Side-chain edits in a nanobody designed against a Listeria booriae protein

The target was a DUF2187 domain-containing protein from Listeria booriae, possibly a single domain of it.

Target sequence: MSNTIRNLNMMELNNNKRDNPKQKGKIDTKVVWERDGKKYEGHIEKFYERSALIAIDENIQRQHKAPAKTVVSFKNYAVVKQSS

Starting nanobody (numbered sequentially along the chain): QVKLQESGGGLVQPGESLTLSCAVSVRPDLDYTIGWYRQAPGKQREMVASISKSGSTDYLDSVKGRFTVSRDNTKNTVKLQMNSLKPEDTAIYYCNAQVLDDGTLTLYWGQGTQVTVSS

Predicted complex (target, then binder):
């Protein structure tokens, strides 16, 4: 479903991400991250060696006056998973 | 496993109040945020209010000043106080848990509770 999920609390990401994490998620996986105290949501468009190109959700772009896409290191985003 | 159970929905007149409750159980060592979402017929589900484990809150602009989310420190409950209800607040309201574990944010959903504000 087109996402209406806001306020995913990325500020509470566990410090355990200090390990050098591998690629997580796949193309179109919904992800969340925090930058400069602002919470972002988007989906993975492409992988690089240690990061992913994220297409930022339109509502988040408008909310934060953010660009359509940004690059986020694997250790800095969380993948979003729905419980069945 | 996370379990969620909403209660408190009903039929009210415009201007009246309702309190929704969400009984939620999450492992105490995990970080989480509890959200209230709503879905009106023909619309997408939208976030209404949220409260983090640490107590930080956020609100949809159209409900600010009318709705208050809070946590009962003596129970595993999150409440949504809805004041000055309007017909446009009519929706199924869902409790949602957003549980962070090792780089994965897992979303859990309750079954929903109907709120109807008659005109």
């Amino acid at each position: 479903m087109s996402n209406t999920i806001r306020n995913l609390n990325m500020m509470e990401l566990n410090n355990n991400k200090r390990d050098n994490p591998k690629q997580k998620g796949k193309i179109d996986t919904k992800v969340v991250w925090e930058r400069d105290g602002k919470k972002y949501e988007g989906h993975i468009e492409k992988f690089y060696e240690r990061s992913a190109l994220i297409a930022i959700d339109e509502n988040i772009q408008r909310q934060h006056k953010a660009p359509a896409k940004t690059v986020v290191s694997f250790k800095n985003y969380a993948v979003v998973k729905q419980s069945s | 496993q996370v379990k969620l159970q909403e209660s408190g929905g009903g039929l009210v007149q415009p201007g009246e109040s309702l309190t929704l409750s969400c009984a939620v159980s999450v492992r105490p060592d995990l970080d989480y945020t509890i959200g209230w979402y709503r879905q009106a017929p023909g619309k997408q589900r939208e976030m209404v209010a949220s409260i983090s484990k640490s107590g930080s809150t956020d609100y949809l602009d159209s409900v600010k000043g009318r709705f208050t989310v809070s946590r009962d420190n003596t129970k595993n409950t999150v409440k949504l106080q809805m004041n000055s209800l309007k017909p446009e607040d009519t929706a199924i309201y869902y409790c949602n848990a957003q549980v962070l574990d090792d780089g994965t944010l897992t979303l859990y959903w309750g079954q929903g509770t109907q709120v109807t504000v008659s005109s």

All structures and outcomes were computed by structure prediction, not measured.

The first variant, L100I/G103R, altered CDR3, where Leu100 rested against target Glu12 and Leu13 and Gly103 paired its backbone with target Val79. There was reason to expect stronger binding, and it became the current lead. Ile100 met target Met10. Arg103 kept the pairing, contacted target Leu13, Lys24 and Lys75, and hydrogen-bonded to the target backbone at Lys22 and Phe74, while binder Asp102 gained a salt bridge to target Lys24. Arginine's reach probably helped, although neither edit was tested alone.

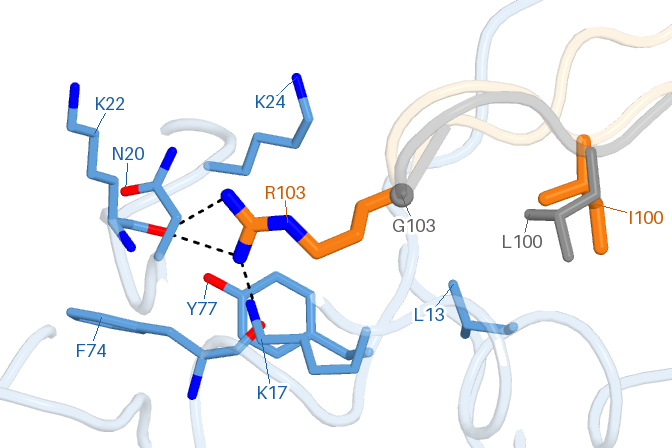
G103R/L100I near target Leu13, Lys22, Lys24 and Phe74, with old side chains gray, new ones orange and target residues blue. Dashes in these pictures mark polar contacts in a single prediction; some don't hold up in repeat predictions, and the text doesn't count them.

Y59Q/Y108F replaced a CDR2 tyrosine that grazed target Arg6 and a CDR3 tyrosine lying against target Ser83. Predicted binding was on par with the current lead, which was retained. Both contacts persisted, suggesting that neither hydroxyl mattered much.

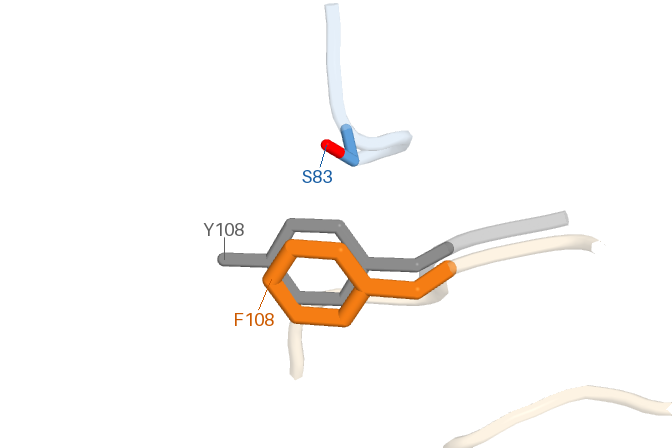
Y108F beside target Ser83.

Q98R/R103D/L107E changed CDR3 at Gln98, which touched target Leu8, at the new Arg103, and at Leu107, which lay against target Val80 and Gln82. With these edits, the nanobody was predicted to bind far more loosely. It could not be placed reliably, so contacts offered no explanation.

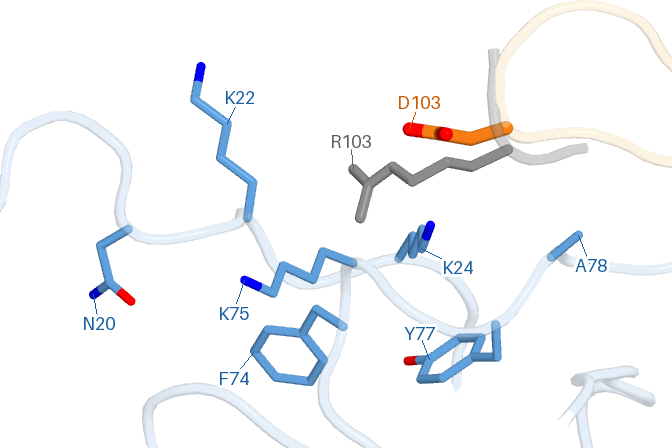
R103D near target Lys22, Lys24, Phe74 and Lys75.

D31N/Y59Q/Q98R edited CDR1 Asp31, which touched target Glu12, along with Tyr59 near target Arg6 and Gln98 on target Leu8. The edits greatly boosted predicted affinity and were carried forward. Asn31 hydrogen-bonded to target Glu12 and the Asn9 backbone, and Arg98 to the target backbone at Thr4 and Arg6; Gln59 stayed peripheral. Removing an acid beside a glutamate and securing the target's N-terminal loop may both have contributed.

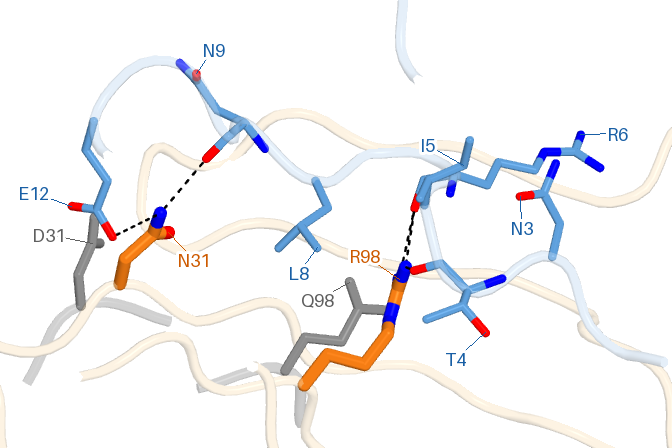
Q98R/D31N near target Thr4, Arg6, Asn9 and Glu12.

S52Q/I100M replaced CDR2 Ser52, which scarcely reached target Asn7, and Ile100, by then against target Leu8. Stronger binding was expected, and this variant became the current lead. Gln52 hydrogen-bonded to target Asn7, and Met100 settled against target Glu12 and Ala78. The longer side chains plausibly closed small gaps.

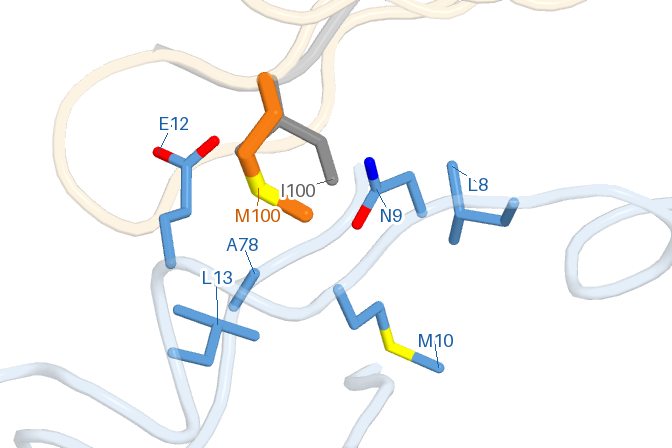
I100M near target Leu8, Glu12 and Ala78.

M100L/L107E exchanged that methionine and the leucine on target Val80 and Gln82. The variant was predicted to bind much more weakly than the current lead. Leu100 moved to target Asn9 and Leu13. Glu107 kept its backbone bonds and hydrogen-bonded to target Gln82 but lost Val80, a nonpolar neighbor probably ill suited to a carboxylate.

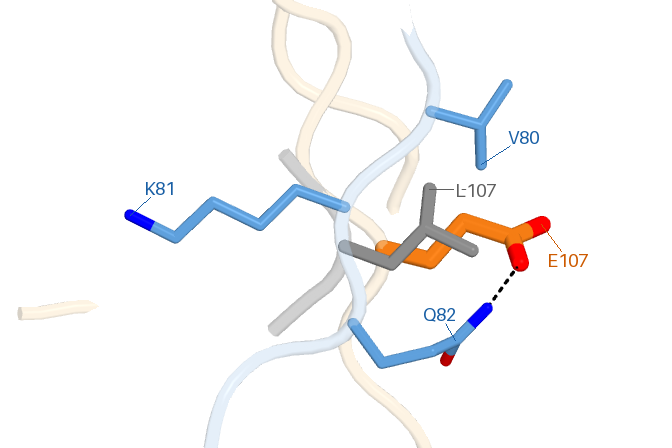
L107E beside target Val80, Lys81 and Gln82.

T104M/L105V altered the CDR3 stretch paired with a target strand, where Thr104 touched target Val79 and Lys81, and Leu105 target Leu8 and Val80. With both edits in place, modelled binding was far looser, and no dependable arrangement emerged. Valine may have been too short, though methionine could also have been responsible.

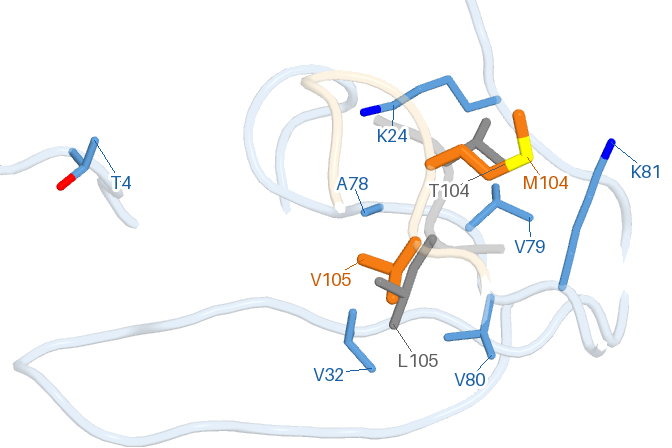
L105V/T104M near target Val79, Val80 and Lys81.

N31D/T57I replaced Asn31, bonded to target Asn9 and Glu12, and CDR2 Thr57, which brushed target Asn7. The edits compromised predicted affinity. Asp31 still touched target Glu12 but made neither hydrogen bond, and Ile57 had no lasting contact. Renewed repulsion between the acids was a likely contributor.

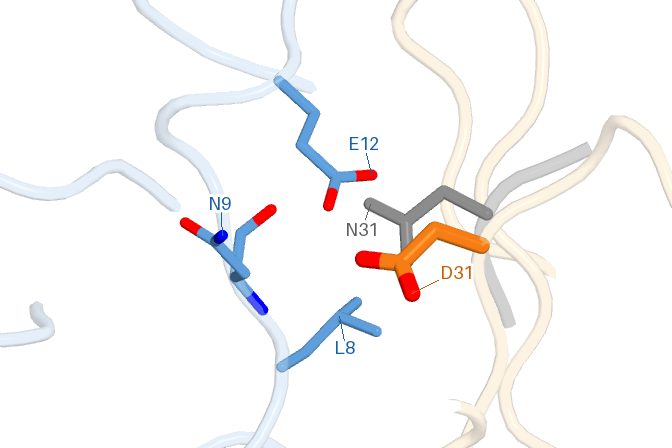
N31D near target Leu8, Asn9 and Glu12.

L105F/T106F replaced Leu105, on target Leu8 and Val80, and neighboring Thr106, on target Lys81 and Ser83. There was reason to expect much weaker binding. The complex was too uncertain to interpret, although two aromatic rings might have crowded the paired strands.

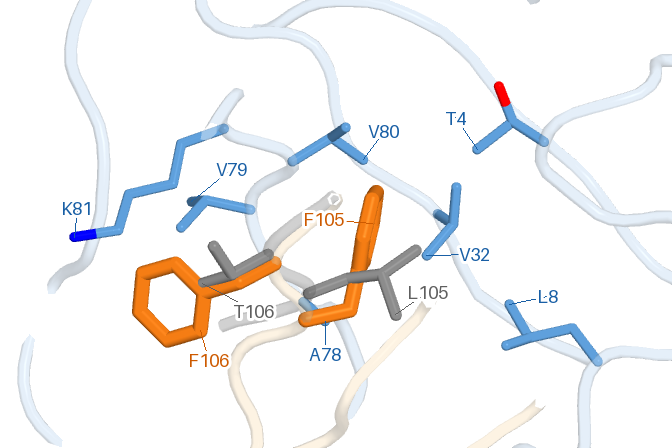
L105F/T106F overlaid on the earlier design's pose, near target Leu8, Val80 and Lys81.

D58N/D102K changed two salt-bridging aspartates: CDR2 Asp58, paired with target Arg6, and CDR3 Asp102, paired with target Arg18 and Lys24. Predicted binding fell far below that of the current lead. The nanobody shifted, Asn58 lost steady contact and Lys102 only skimmed target Lys24. These basic target sites probably needed acidic partners.

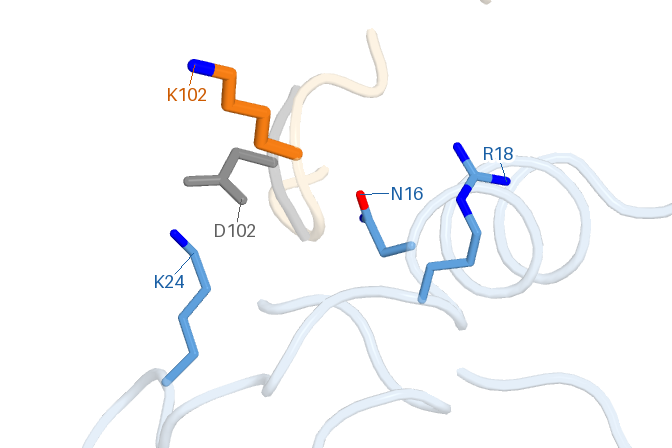
D102K near target Asn16, Arg18 and Lys24.

N31Y/L107Q exchanged the asparagine bonded to target Asn9 and Glu12 and the leucine on target Val80 and Gln82. So edited, the nanobody was predicted to bind far more loosely. Gln107 kept those neighbors, but Tyr31 found no stable partner, and the nanobody shifted to touch target Lys39 and Glu41. Tyrosine may have been too bulky for the asparagine's site.

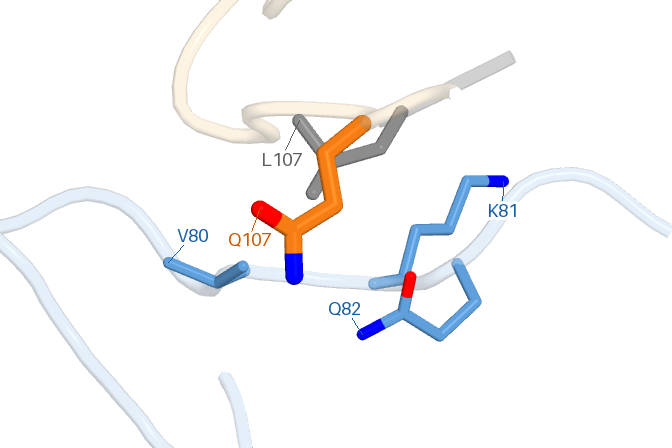
L107Q beside target Val80, Lys81 and Gln82.

N31K/L107T replaced the same two residues, starting from the same contacts. The edits severely compromised computed affinity. Lys31 touched target Glu12 without either hydrogen bond, and Thr107 retained only its backbone pairing. An opposite charge beside the glutamate apparently could not offset these losses.

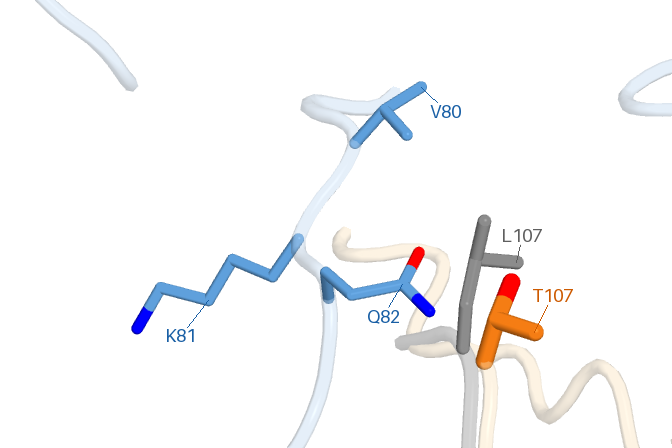
L107T beside target Val80, Lys81 and Gln82.

R98Q/R103D removed two arginines that bonded to the target backbone, Arg98 at Asn3, Thr4 and Arg6, and Arg103 at Lys22 and Phe74. Much weaker binding was expected. Gln98 made only glancing contacts, while Asp103 formed a salt bridge with target Lys24 and bonded to the target backbone at Asn14 and Asn15. These gains seemingly did not replace the arginines' long-reaching hydrogen bond donors.

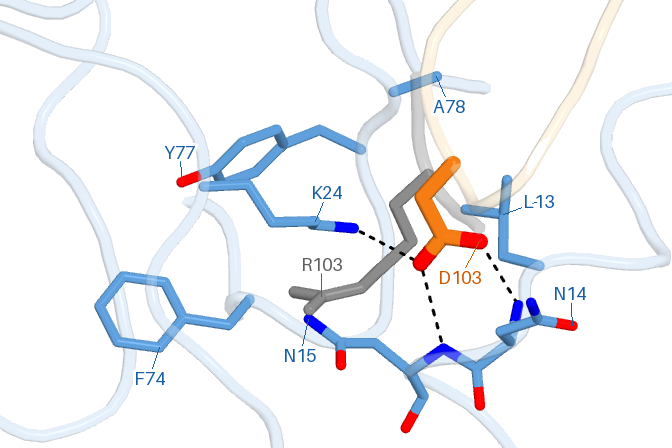
R103D near target Leu13, Asn14, Asn15 and Lys24.

Q52S/M100L/R103G restored starting residues in place of Gln52 (on target Asn7), Met100 (on target Glu12 and Ala78) and Arg103 (around target Lys24 and Phe74). The variant was predicted to bind more weakly than the current lead. Ser52 hardly reached target Asn7, Leu100 touched target Met10 and Glu12, and Gly103 kept only its backbone pairing. Binder Asp102 lost target Lys24, again suggesting that Arg103 helped position it.

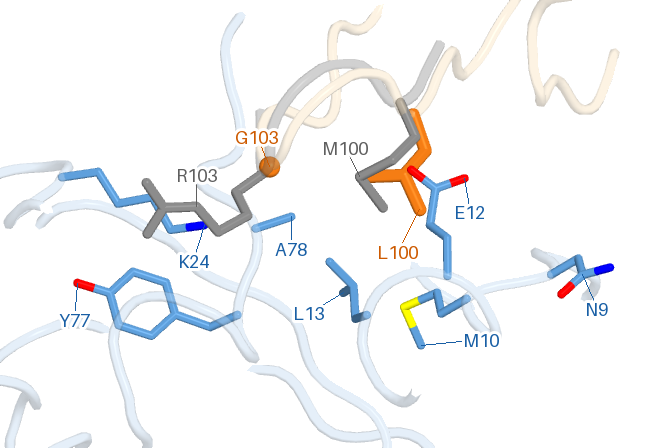
R103G/M100L near target Met10, Glu12, Lys24 and Ala78.

T104Y/L107T replaced Thr104, on target Val79 and Lys81, and Leu107, on target Val80 and Gln82. With these edits, predicted binding was far looser. No trustworthy placement was found, but the result fitted the poor showing of other variants lacking Leu107.

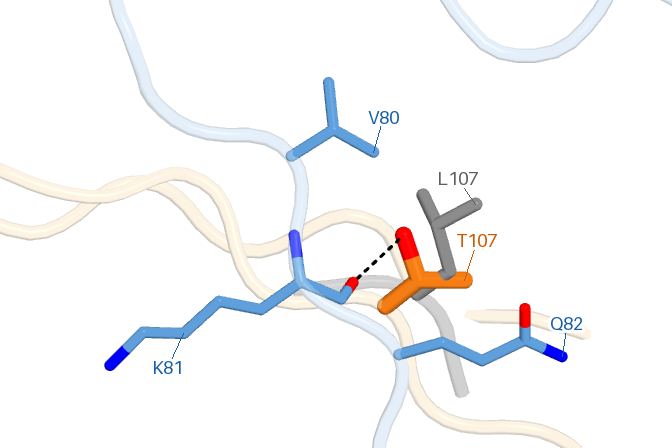
L107T near target Val80, Lys81 and Gln82.

T33H/T57L/T104Q changed a threonine in each CDR: Thr33 bonded to the target Asn7 backbone, Thr57 grazed that residue, and Thr104 touched target Val79 and Lys81. The edits sharply reduced predicted affinity. Gln104 kept its contacts, Leu57 made no steady ones, and His33 traded the hydrogen bond for contact with target Leu8. Its ring may have displaced the target's N-terminal loop, where other contacts also disappeared.

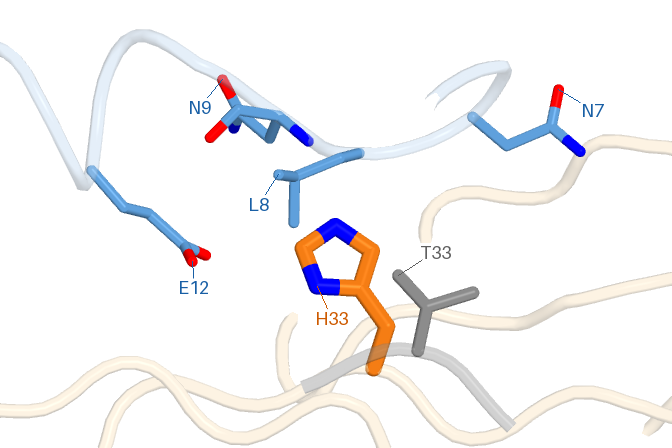
T33H near target Asn7, Leu8 and Asn9.

I51R/R98P replaced CDR2 Ile51, marginally touching target Asn7, and Arg98, bonded to the target's N-terminal backbone. There was reason to expect much weaker binding. Neither new residue held a contact, and bonds to target Asn7 and Asn9 were lost. Proline cannot donate hydrogen bonds, which probably loosened the hold on this loop.

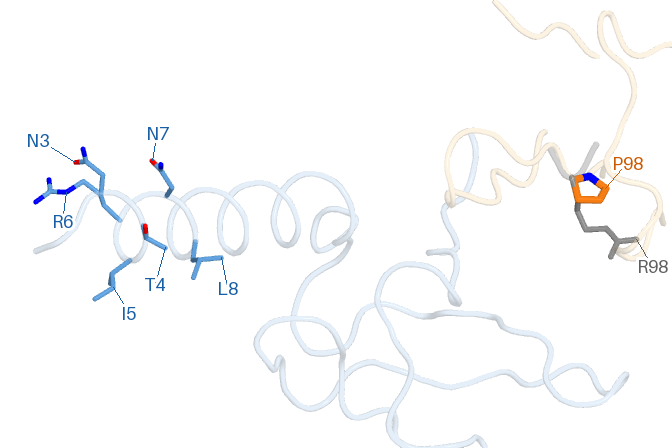
R98P near target Asn3, Thr4 and Arg6.

I51P/Y108L changed the same isoleucine near target Asn7 and the tyrosine against target Ser83. The edits severely compromised predicted affinity and left the binding geometry unresolved. The few original contacts did not explain this, though proline might have distorted the start of CDR2.

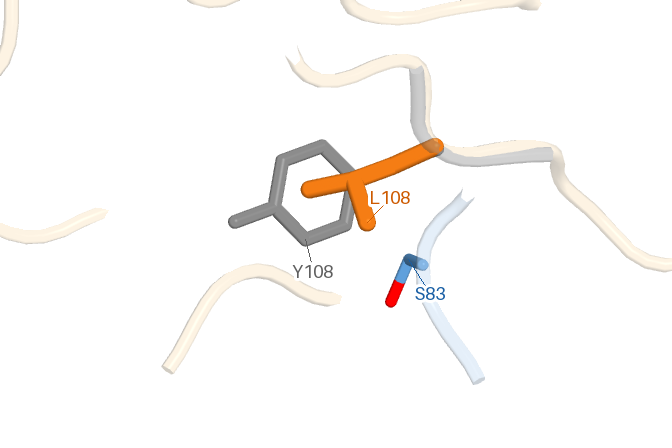
Y108L overlaid on the earlier design's pose, beside target Ser83.

The best design was the fifth variant, which carried D31N/S52Q/Y59Q/Q98R/L100M/G103R relative to the starting nanobody and was predicted to bind far more strongly than it.

Final sequence: QVKLQESGGGLVQPGESLTLSCAVSVRPDLNYTIGWYRQAPGKQREMVASIQKSGSTDQLDSVKGRFTVSRDNTKNTVKLQMNSLKPEDTAIYYCNARVMDDRTLTLYWGQGTQVTVSS

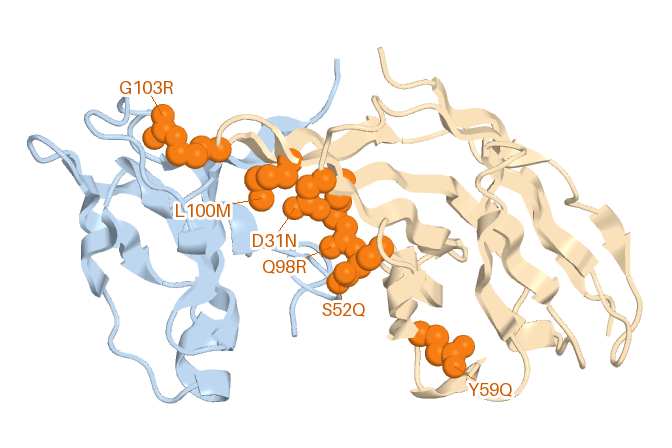
The final complex, with the target pale blue, the binder pale orange and side chains differing from the start as orange spheres.

Overall, the predictions favored a binder that paired CDR3 with the target strand around Val79 to Lys81 while holding the target's N-terminal loop. Along the strand, they favored leucines at binder positions 105 and 107 against target Val80, with flexible Met100 nearby. Along the loop, they favored neutral hydrogen-bonding side chains at binder Asn31, Thr33 and Gln52. Long arginines at binder positions 98 and 103 reached the target backbone, and aspartates at 58 and 102 met basic target residues.

The predictions disfavored variants that removed these charges, made binder position 107 polar, resized 105, put charge or bulk at 31, enlarged 33, or placed proline at 51 or 98. Because every variant combined edits, each single-position preference remained an inference.